# A nanobody against a KfrB domain

The surface this nanobody covers combines strands, loops and short helical stretches, and mixes charged side chains with hydrophobic ones. It belongs to a KfrB domain-containing protein from Pseudomonas. All structures and binding outcomes here are computational predictions, and none comes from an assay.

Target sequence: MKGYLPSVLMKPERSLKICVLNGSRQIEMVIDGQWVCLEVKPEAGLPRGIYQLADAKDPTQTRESAAYSSAIVHVNDRHVWQFSDDGIVKHARSLFKGEPKVGQPYDVSYEGGRGIAVDVPQQERAKHRVHTPESGLSLGR

Starting binder: QVQLVESGGGLVQAGGSLRLSCAASGFTFSTENNYWYRQAPGKEREWVAAIIVDFGLPEYADSVKGRFTISRDNAKNTVYLQMNSLKPEDTAVYYCYVYLKKQYWGQGTQVTVSA

Predicted complex (target, then binder):
């Protein structure tokens, strides 16, 4: 299916998104110009919404100094995606010593685009709210 | 500023080979997904090949699998498309593409495969 041009609304081939609803999260990919559900997993406490991983920012590209403290959205062999104040940030998987878990908050920081190794999840409970973007953020676009 | 410049197109006989190049500036290919698309006369652009940073292997459209190979030279910030066993139906303008919160396309390079 040739769905990319002139359509500006479709993400590029093999883009990923995470759709959270009804207690589950669906991992979807663009295959032949169409979104296809590859896996269904537990929501892991993520808020309801559609999270476009193709729109994640990469602090190593921008060379920004930044700090992130929200929950993990998705993990694979190469990257870890985390909520941020204005969307989703993408980290190299190699920054994490352990096995980061979806739904868990982590403190991740960068100095001039260089990420600092991440040891353990943030211990943030009733005294500190996990800052997770609300479900109205990134609805499939 | 993000720029993509394709080169290497031309006229070739069926069964022949060509290698396309896409030189990038304003960003680094090695940390982003890299794509080739093509557009034949009278048709919509279609995906051809990609390097997806989250996967261990490149991905290809069924119509080119086994004949085309996408690769990357990080030192030159350049992506290649090796096209072997070319067929007349491969005739198209080939475009380099990246998505960095919006679409970035090169100007395209013409490939013409004669019977």
């Amino acid at each position: 299916m040739k769905g990319y041009l002139p359509s500006v609304l479709m993400k590029p081939e093999r883009s990923l998104k995470i759709c959270v609803l009804n207690g589950s999260r669906q991992i979807e990919m663009v295959i032949d110009g169409q979104w296809v559900c590859l896996e269904v997993k537990p929501e892991a406490g993520l808020p309801r919404g559609i999270y476009q991983l193709a729109d994640a920012k990469d602090p190593t590209q921008t060379r920004e100094s930044a700090a992130y403290s929200s929950a993990i959205v998705h993990v694979n062999d190469r990257h870890v995606w985390q909520f941020s104040d204005d969307g989703i940030v993408k980290h190299a998987r190699s920054l994490f010593k352990g096995e980061p878990k979806v739904g868990q908050p982590y403190d991740v920081s960068y100095e001039g685009g260089r990420g600092i190794a991440v040891d353990v999840p943030q211990q943030e409970r009733a005294k500190h709210r996990v800052h997770t973007p609300e479900s109205g953020l990134s609805l499939g676009r | 500023q993000v720029q993509l410049v394709e080169s290497g197109g031309g006229l070739v006989q069926a069964g022949g080979s060509l290698r396309l190049s896409c030189a990038a500036s304003g960003f680094t290919f090695s940390t982003e997904n890299n794509y080739w698309y093509r557009q034949a006369p009278g048709k919509e652009r279609e995906w051809v090949a990609a390097i997806i940073v989250d996967f261990g292997l490149p991905e290809y459209a069924d119509s080119v699998k086994g004949r085309f190979t996408i690769s990357r030279d990080n030192a030159k910030n350049t992506v290649y498309l090796q096209m072997n066993s070319l067929k007349p139906e491969d005739t198209a303008v080939y475009y380099c593409y990246v998505y960095l919160k919006k679409q970035y396309w090169g100007q395209g390079t013409q490939v013409t495969v004669s019977a």

Residues are numbered sequentially along each chain, without an antibody numbering scheme. Each candidate mutates the running best, initially the starting binder, and is compared with it. Mutations always refer to the binder.

## The CDR1 and CDR2 contacts

Consider T28Q, at a CDR1 position whose backbone hydrogen-bonds to the target's Q61. Relative to the running best, predicted affinity is neither raised nor lowered. Q28 makes the same bond, which probably depends little on the side chain. The mutation is set aside.

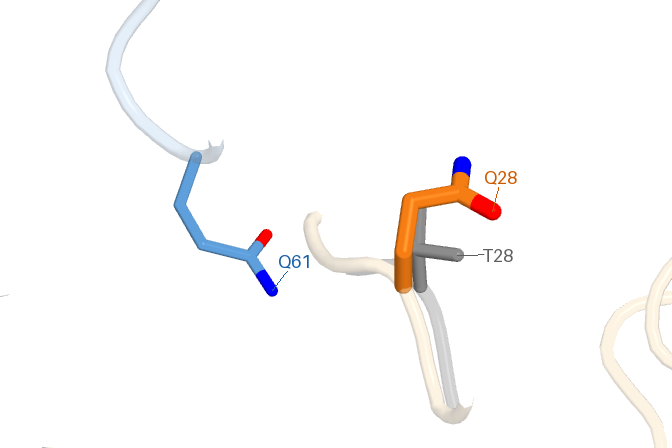
T28Q beside target Q61, with the old side chain in gray, the new one in orange and target residues in blue. Dashes in these pictures mark polar contacts in a single prediction; the text counts only contacts that most of the models share.

The next candidate combines F29I in CDR1 with V53T, D54E and F55L in CDR2. F29 has no stable contact. V53 rests on target H79, D54 hydrogen-bonds to N76 and H79 and lies against N76 and W81, and F55 covers R14 and M29. The variant is expected to equal the running best, and is not kept. I29 stays out of contact, T53 makes a backbone hydrogen bond to target R78, E54 touches W81 and forms a salt bridge with K90, and L55 retains the phenylalanine's partners. Individual gains and losses may cancel.

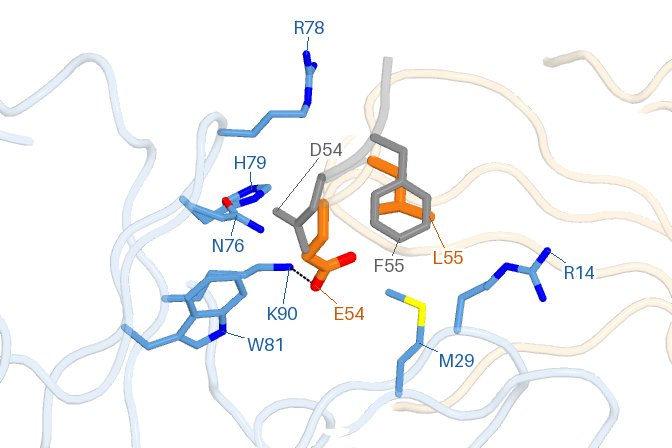
D54E and F55L with target R14, M29, N76, H79, W81 and K90.

## Around the target's D55, D58 and Q61

The binder is changed by Y99E in CDR3, where the tyrosine hydrogen-bonds to target K11 and D55 and packs against K11, P12 and A54. What follows for predicted binding is severe impairment, with no reliable placement of the binder. Glutamate might pair with K11, but it lacks the ring's broad surface and would bring negative charge near D55. Y99 stays.

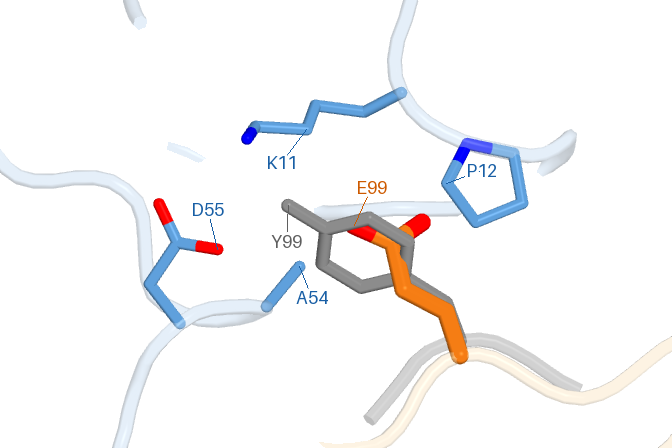
Y99E laid onto the earlier pose, with target K11, P12, A54 and D55.

Consider E32L in CDR1. The glutamate hydrogen-bonds to target Q61 but sits near the like-charged D58. Predicted affinity is greatly lowered, and the model cannot settle on a bound arrangement. Leucine removes the apparent repulsion, but its side chain cannot hydrogen-bond, and this polar setting probably suits it poorly. E32 stays.

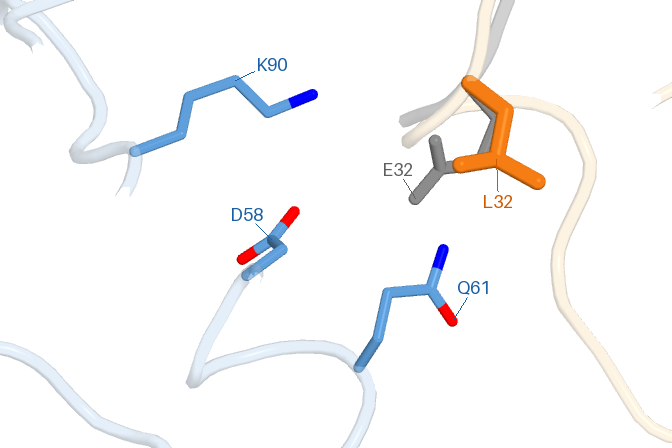
E32L laid onto the earlier pose, with target D58, Q61 and K90.

T31S trims a methyl group from a CDR1 threonine that also hydrogen-bonds to target Q61. The variant is expected to match the running best. S31 only grazes Q61, which suggests that the threonine's bond contributes little in this pose. The starting binder remains the running best.

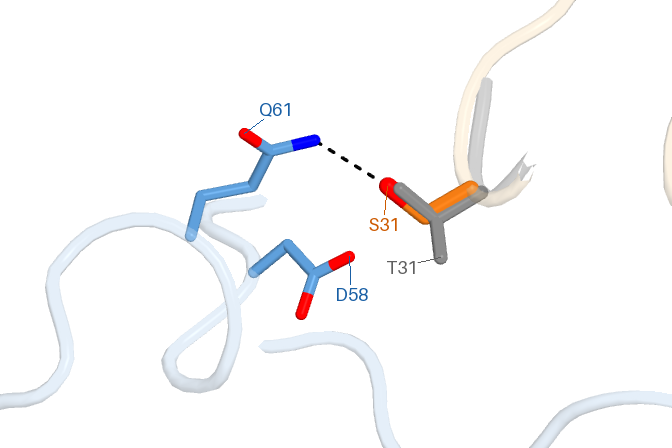
T31S with target D58 and Q61.

## The strands and the loop around P12

The binder is changed by F27H and Y35W in CDR1, together with V53I and D54E in CDR2. F27 just brushes target Q61, while Y35 lies against P12 and E13 and hydrogen-bonds to the E13 backbone. V53 rests on H79, and D54 engages N76, H79 and W81. What follows for predicted binding is enhancement, and all four mutations enter the running best.

H27 has no lasting contact, and W35 keeps target P12 and the E13 bond. I53 packs against W81, and its backbone bonds to N76. E54 lies against L16, L53 and W81, with backbone bonds to H74 and N76. Binder T31 gains D58 and a backbone bond to K90, while binder Y37, F55 and Y99 give up some contacts. Closer seating of CDR2 on the strands may explain the gain, but this candidate cannot credit any single mutation.

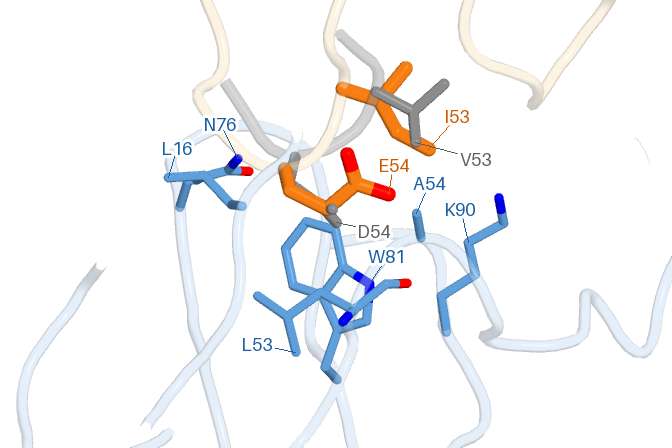
D54E and V53I, with the old binder laid onto the new pose, beside target L16, L53, N76, W81 and K90.

Consider F55E, replacing a ring that now packs against target L16 and M29. Predicted affinity is lowered. E55 makes only glancing contact with target R78, the pose shifts, and binder T31 loses D58 and K90. A carboxylate is probably a poor partner for this hydrophobic patch, so F55 stays.

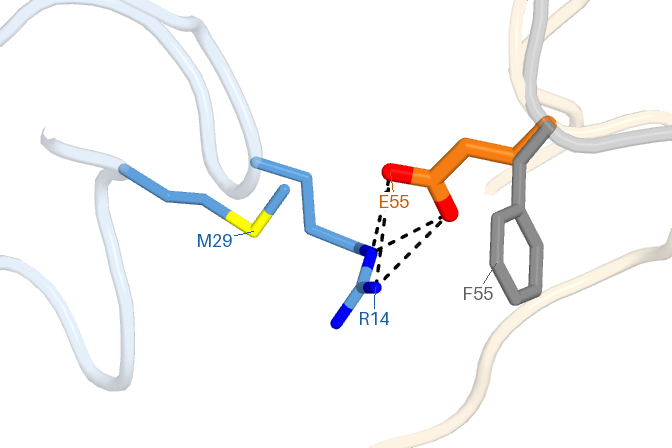
F55E, with the old binder laid onto the new pose, beside target R14 and M29.

W35Y restores tyrosine where the tryptophan rests on target P12 and bonds to the E13 backbone. The variant is expected to fall short of the running best. Y35 keeps both contacts and adds packing on E13, but the pose shifts: several starting contacts return, and binder T31 loses D58 and K90. This isolated reversal supports keeping W35, whose larger ring may set how the whole binder sits.

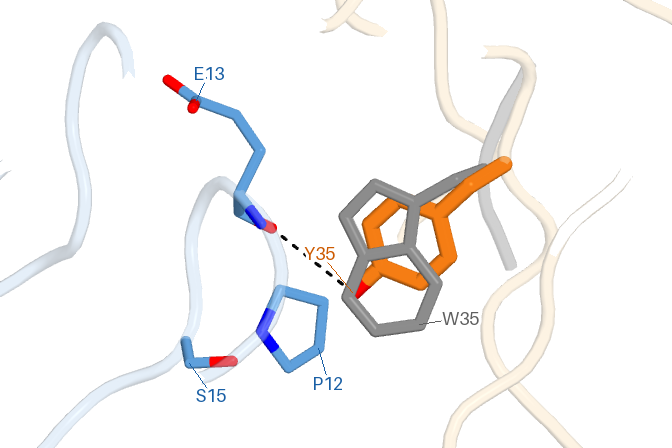
W35Y with target P12, E13 and S15.

The binder is changed by Y99G, removing a ring that now packs only against target P12. What follows for predicted binding is severe impairment, and no dependable pose emerges. Glycine and glutamate both lack the ring, so its contact with the proline probably matters, although glycine may also loosen CDR3. Y99 is retained.

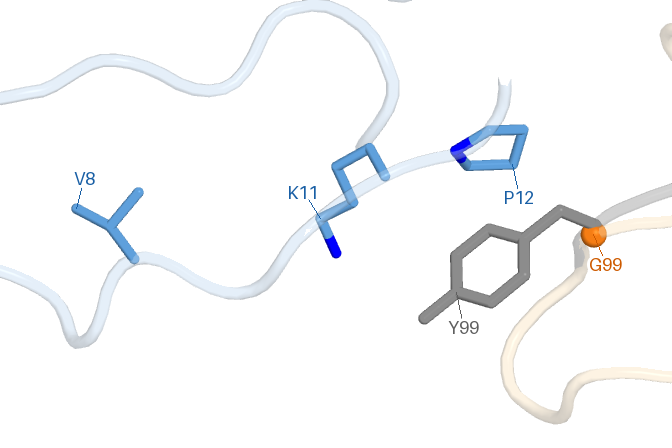
Y99G with target V8, K11 and P12.

Consider I52K in CDR2, where the isoleucine leans on target R14. Predicted affinity is sharply lowered, leaving the binder's position uncertain. An arginine offers nonpolar surface along its stem, but its positive tip would likely repel a lysine. I52 stays.

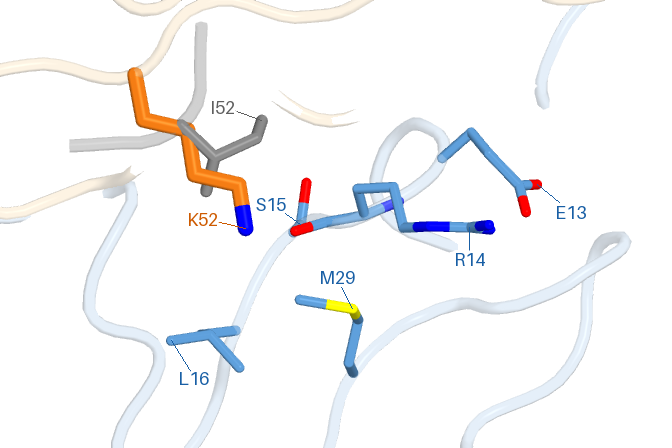
I52K laid onto the earlier pose, with target E13, R14, L16 and M29.

## The edge near the target's N-terminus

Q103E alters a CDR3 glutamine that packs against target P6 and hydrogen-bonds to its backbone. The variant is expected to surpass the running best, and takes its place. E103 has no persistent contact, and binder W105 also leaves P6. Elsewhere, binder H27 and T28 engage target Q61, and Y99 regains its bond to K11. The local contacts do not explain the gain, though releasing this edge may let the other loops settle.

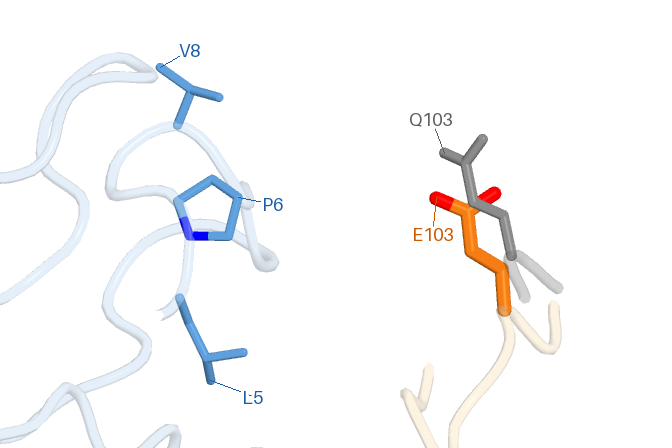
Q103E with target L5, P6 and V8.

## Around the target's H79, K90 and M29

The binder is changed by H27T, I53T, E59D and K101H, spanning all three CDRs. H27 touches target Q61, and I53 packs against H79, W81 and K90 and bonds to N76 through its backbone. E59 packs on R14 and forms a salt bridge with it, and K101 bonds to the D55 backbone. What follows for predicted binding is impairment, so none is kept.

T27 loses contact, and T53 has only a backbone bond to target R78. D59 keeps the salt bridge without the packing, while H101 keeps its bond and adds packing on D55 and K57. The pose shifts, and binder T31 leaves D58. Lost packing at position 53 is a plausible cause, but it is not isolated here.

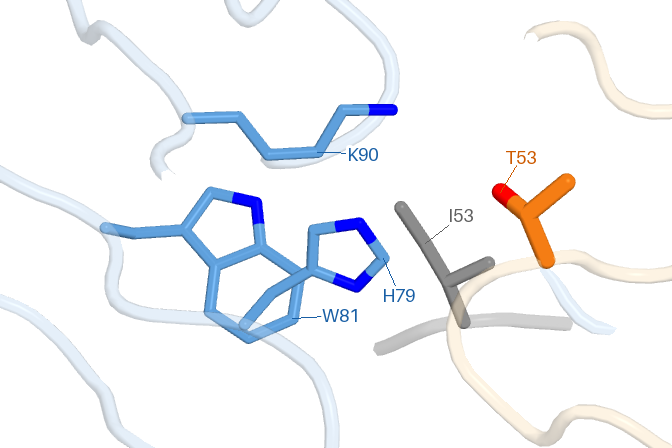
I53T with target H79, W81 and K90.

Consider T31D, W35Y, F55V and K101G together. T31 hydrogen-bonds to target D58 and Q61, and through its backbone to K90. W35 engages P12 and E13, F55 covers L16, M29 and L38, and K101 bonds to the D55 backbone. Predicted affinity is lowered, and the set is dropped. D31 bonds to target H79 and K90 but puts negative charge beside D58. Y35 keeps the tryptophan's partners, V55 scarcely reaches M29 and N76, and G101 loses contact. W35Y is already unfavorable alone, so the others' shares are unclear.

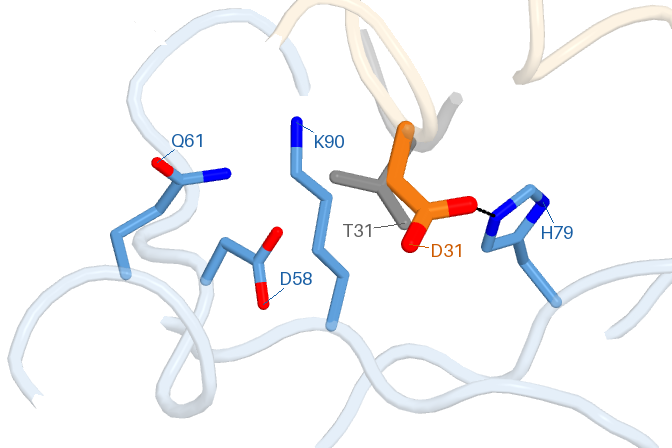
T31D with target D58, Q61, H79 and K90.

F55I puts a branched aliphatic side chain in place of the ring on target L16, M29 and L38. The variant is expected to fall short of the running best. I55 still touches L16 and M29 but misses L38. Hydrophobicity alone appears insufficient here, and F55 stays.

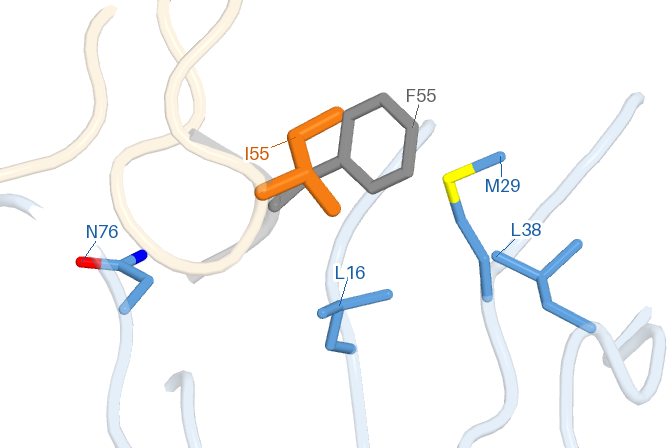
F55I with target L16, M29, L38 and N76.

The binder is changed by T31Q, lengthening the residue that bonds to target D58, Q61 and K90. What follows for predicted binding is enhancement, and Q31 joins the running best. It gives up Q61 but keeps D58 and K90, adding packing on H79 and a hydrogen bond to the A92 backbone. The long, neutral amide probably bridges partners that threonine cannot reach together.

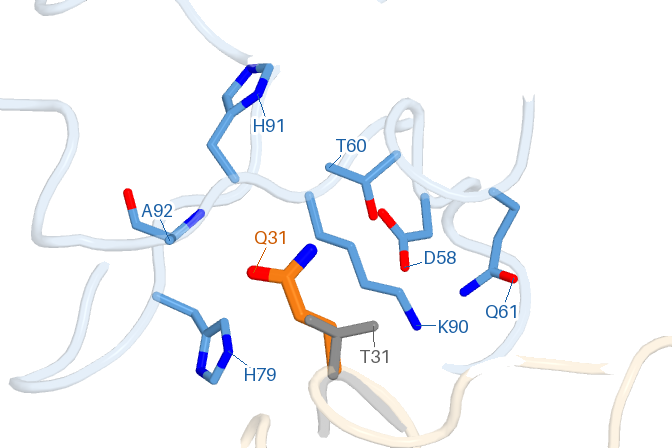
T31Q with target D58, Q61, H79, K90 and A92.

Consider I53V, shortening a side chain that packs against target H79 and W81 while its backbone bonds to N76. Predicted affinity is lowered. V53 keeps H79 and N76 but loses W81, and binder H27 lets go of Q61. Isoleucine's extra carbon seems to supply useful reach, so I53 stays.

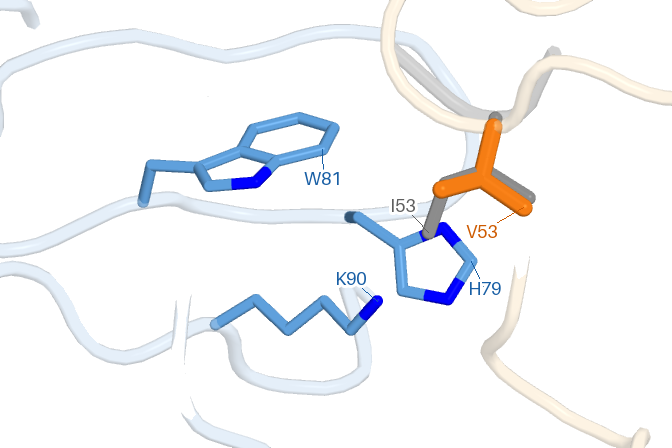
I53V with target H79, W81 and K90.

F55L replaces the ring, now resting on target M29 and L38, with leucine. The variant is expected to equal the running best, and is not adopted. L55 packs against target L16 instead. The contacts do not show why leucine is tolerated when isoleucine is not. Branching next to the backbone, as in isoleucine and valine, may fit this loop poorly.

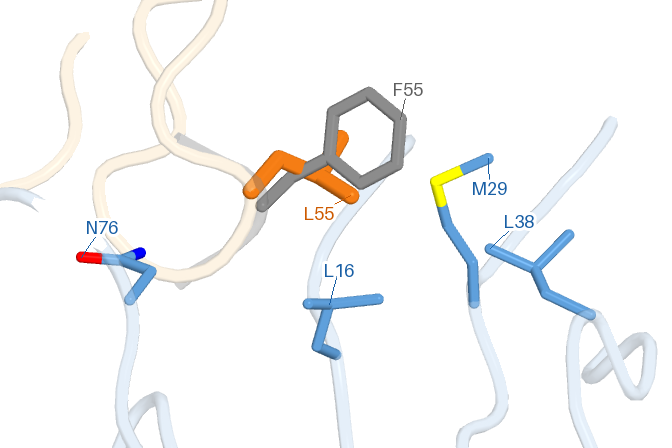
F55L with target L16, M29, L38 and N76.

The binder is changed by Q31D, at the glutamine linking target D58, H79, K90 and A92. What follows for predicted binding is severe impairment, and Q31 stays. D31 holds H79 and K90 but loses D58 and A92, and binder H27 again leaves Q61. Aspartate is probably too short to span the site, and its charge would oppose D58.

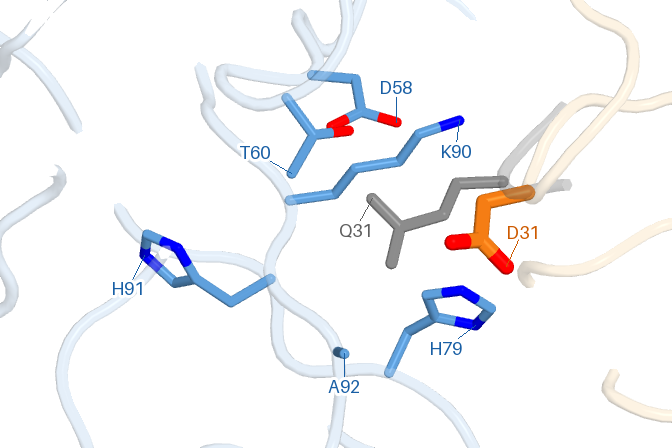
Q31D with target D58, H79, K90 and A92.

## What this surface asks of a binder

The best design overall carries F27H, T31Q, Y35W, V53I, D54E and Q103E. It is predicted to bind far better than the starting binder, with a confidently modelled interface.

Best design: QVQLVESGGGLVQAGGSLRLSCAASGHTFSQENNWWYRQAPGKEREWVAAIIIEFGLPEYADSVKGRFTISRDNAKNTVYLQMNSLKPEDTAVYYCYVYLKKEYWGQGTQVTVSA

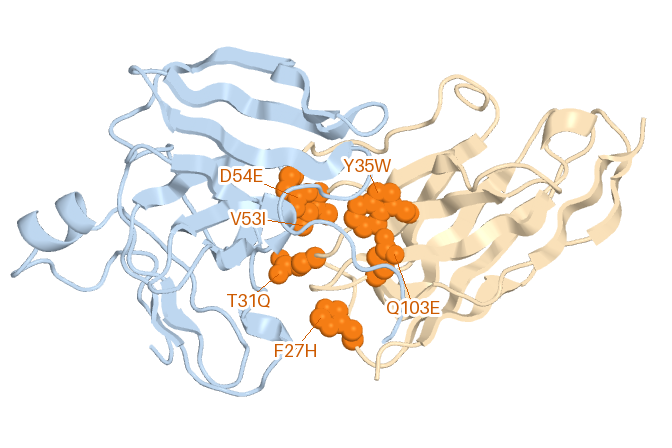
The whole final complex, with the target in pale blue, the binder in pale orange and side chains that differ from the start as orange spheres.

Around the target's P12 loop, the predictions favor aromatic rings: tryptophan at binder position 35 and tyrosine at 99. Beside target D58, they favor a long, neutral hydrogen-bonding side chain at 31, with glutamine the best tried. They also favor keeping E32, which forms a salt bridge with target K90 in the best design.

On the strands, the predictions favor isoleucine at 52 against target R14, isoleucine at 53 against H79 and W81, and phenylalanine or leucine at 55 on the L16, M29 and L38 patch. Binder E54 on the strands, H27 on target Q61 and E59 paired with R14 complete this arrangement, though none is tested alone. Glutamate is preferred to glutamine at 103 despite making no steady contact.

The predictions argue against aspartate at 31, leucine at 32, lysine at 52, glutamate or isoleucine at 55, smaller side chains at 35 and 53, and above all against stripping the ring from 99 or making any of the changes at 31, 32 and 52 just named, which bring the largest modelled losses.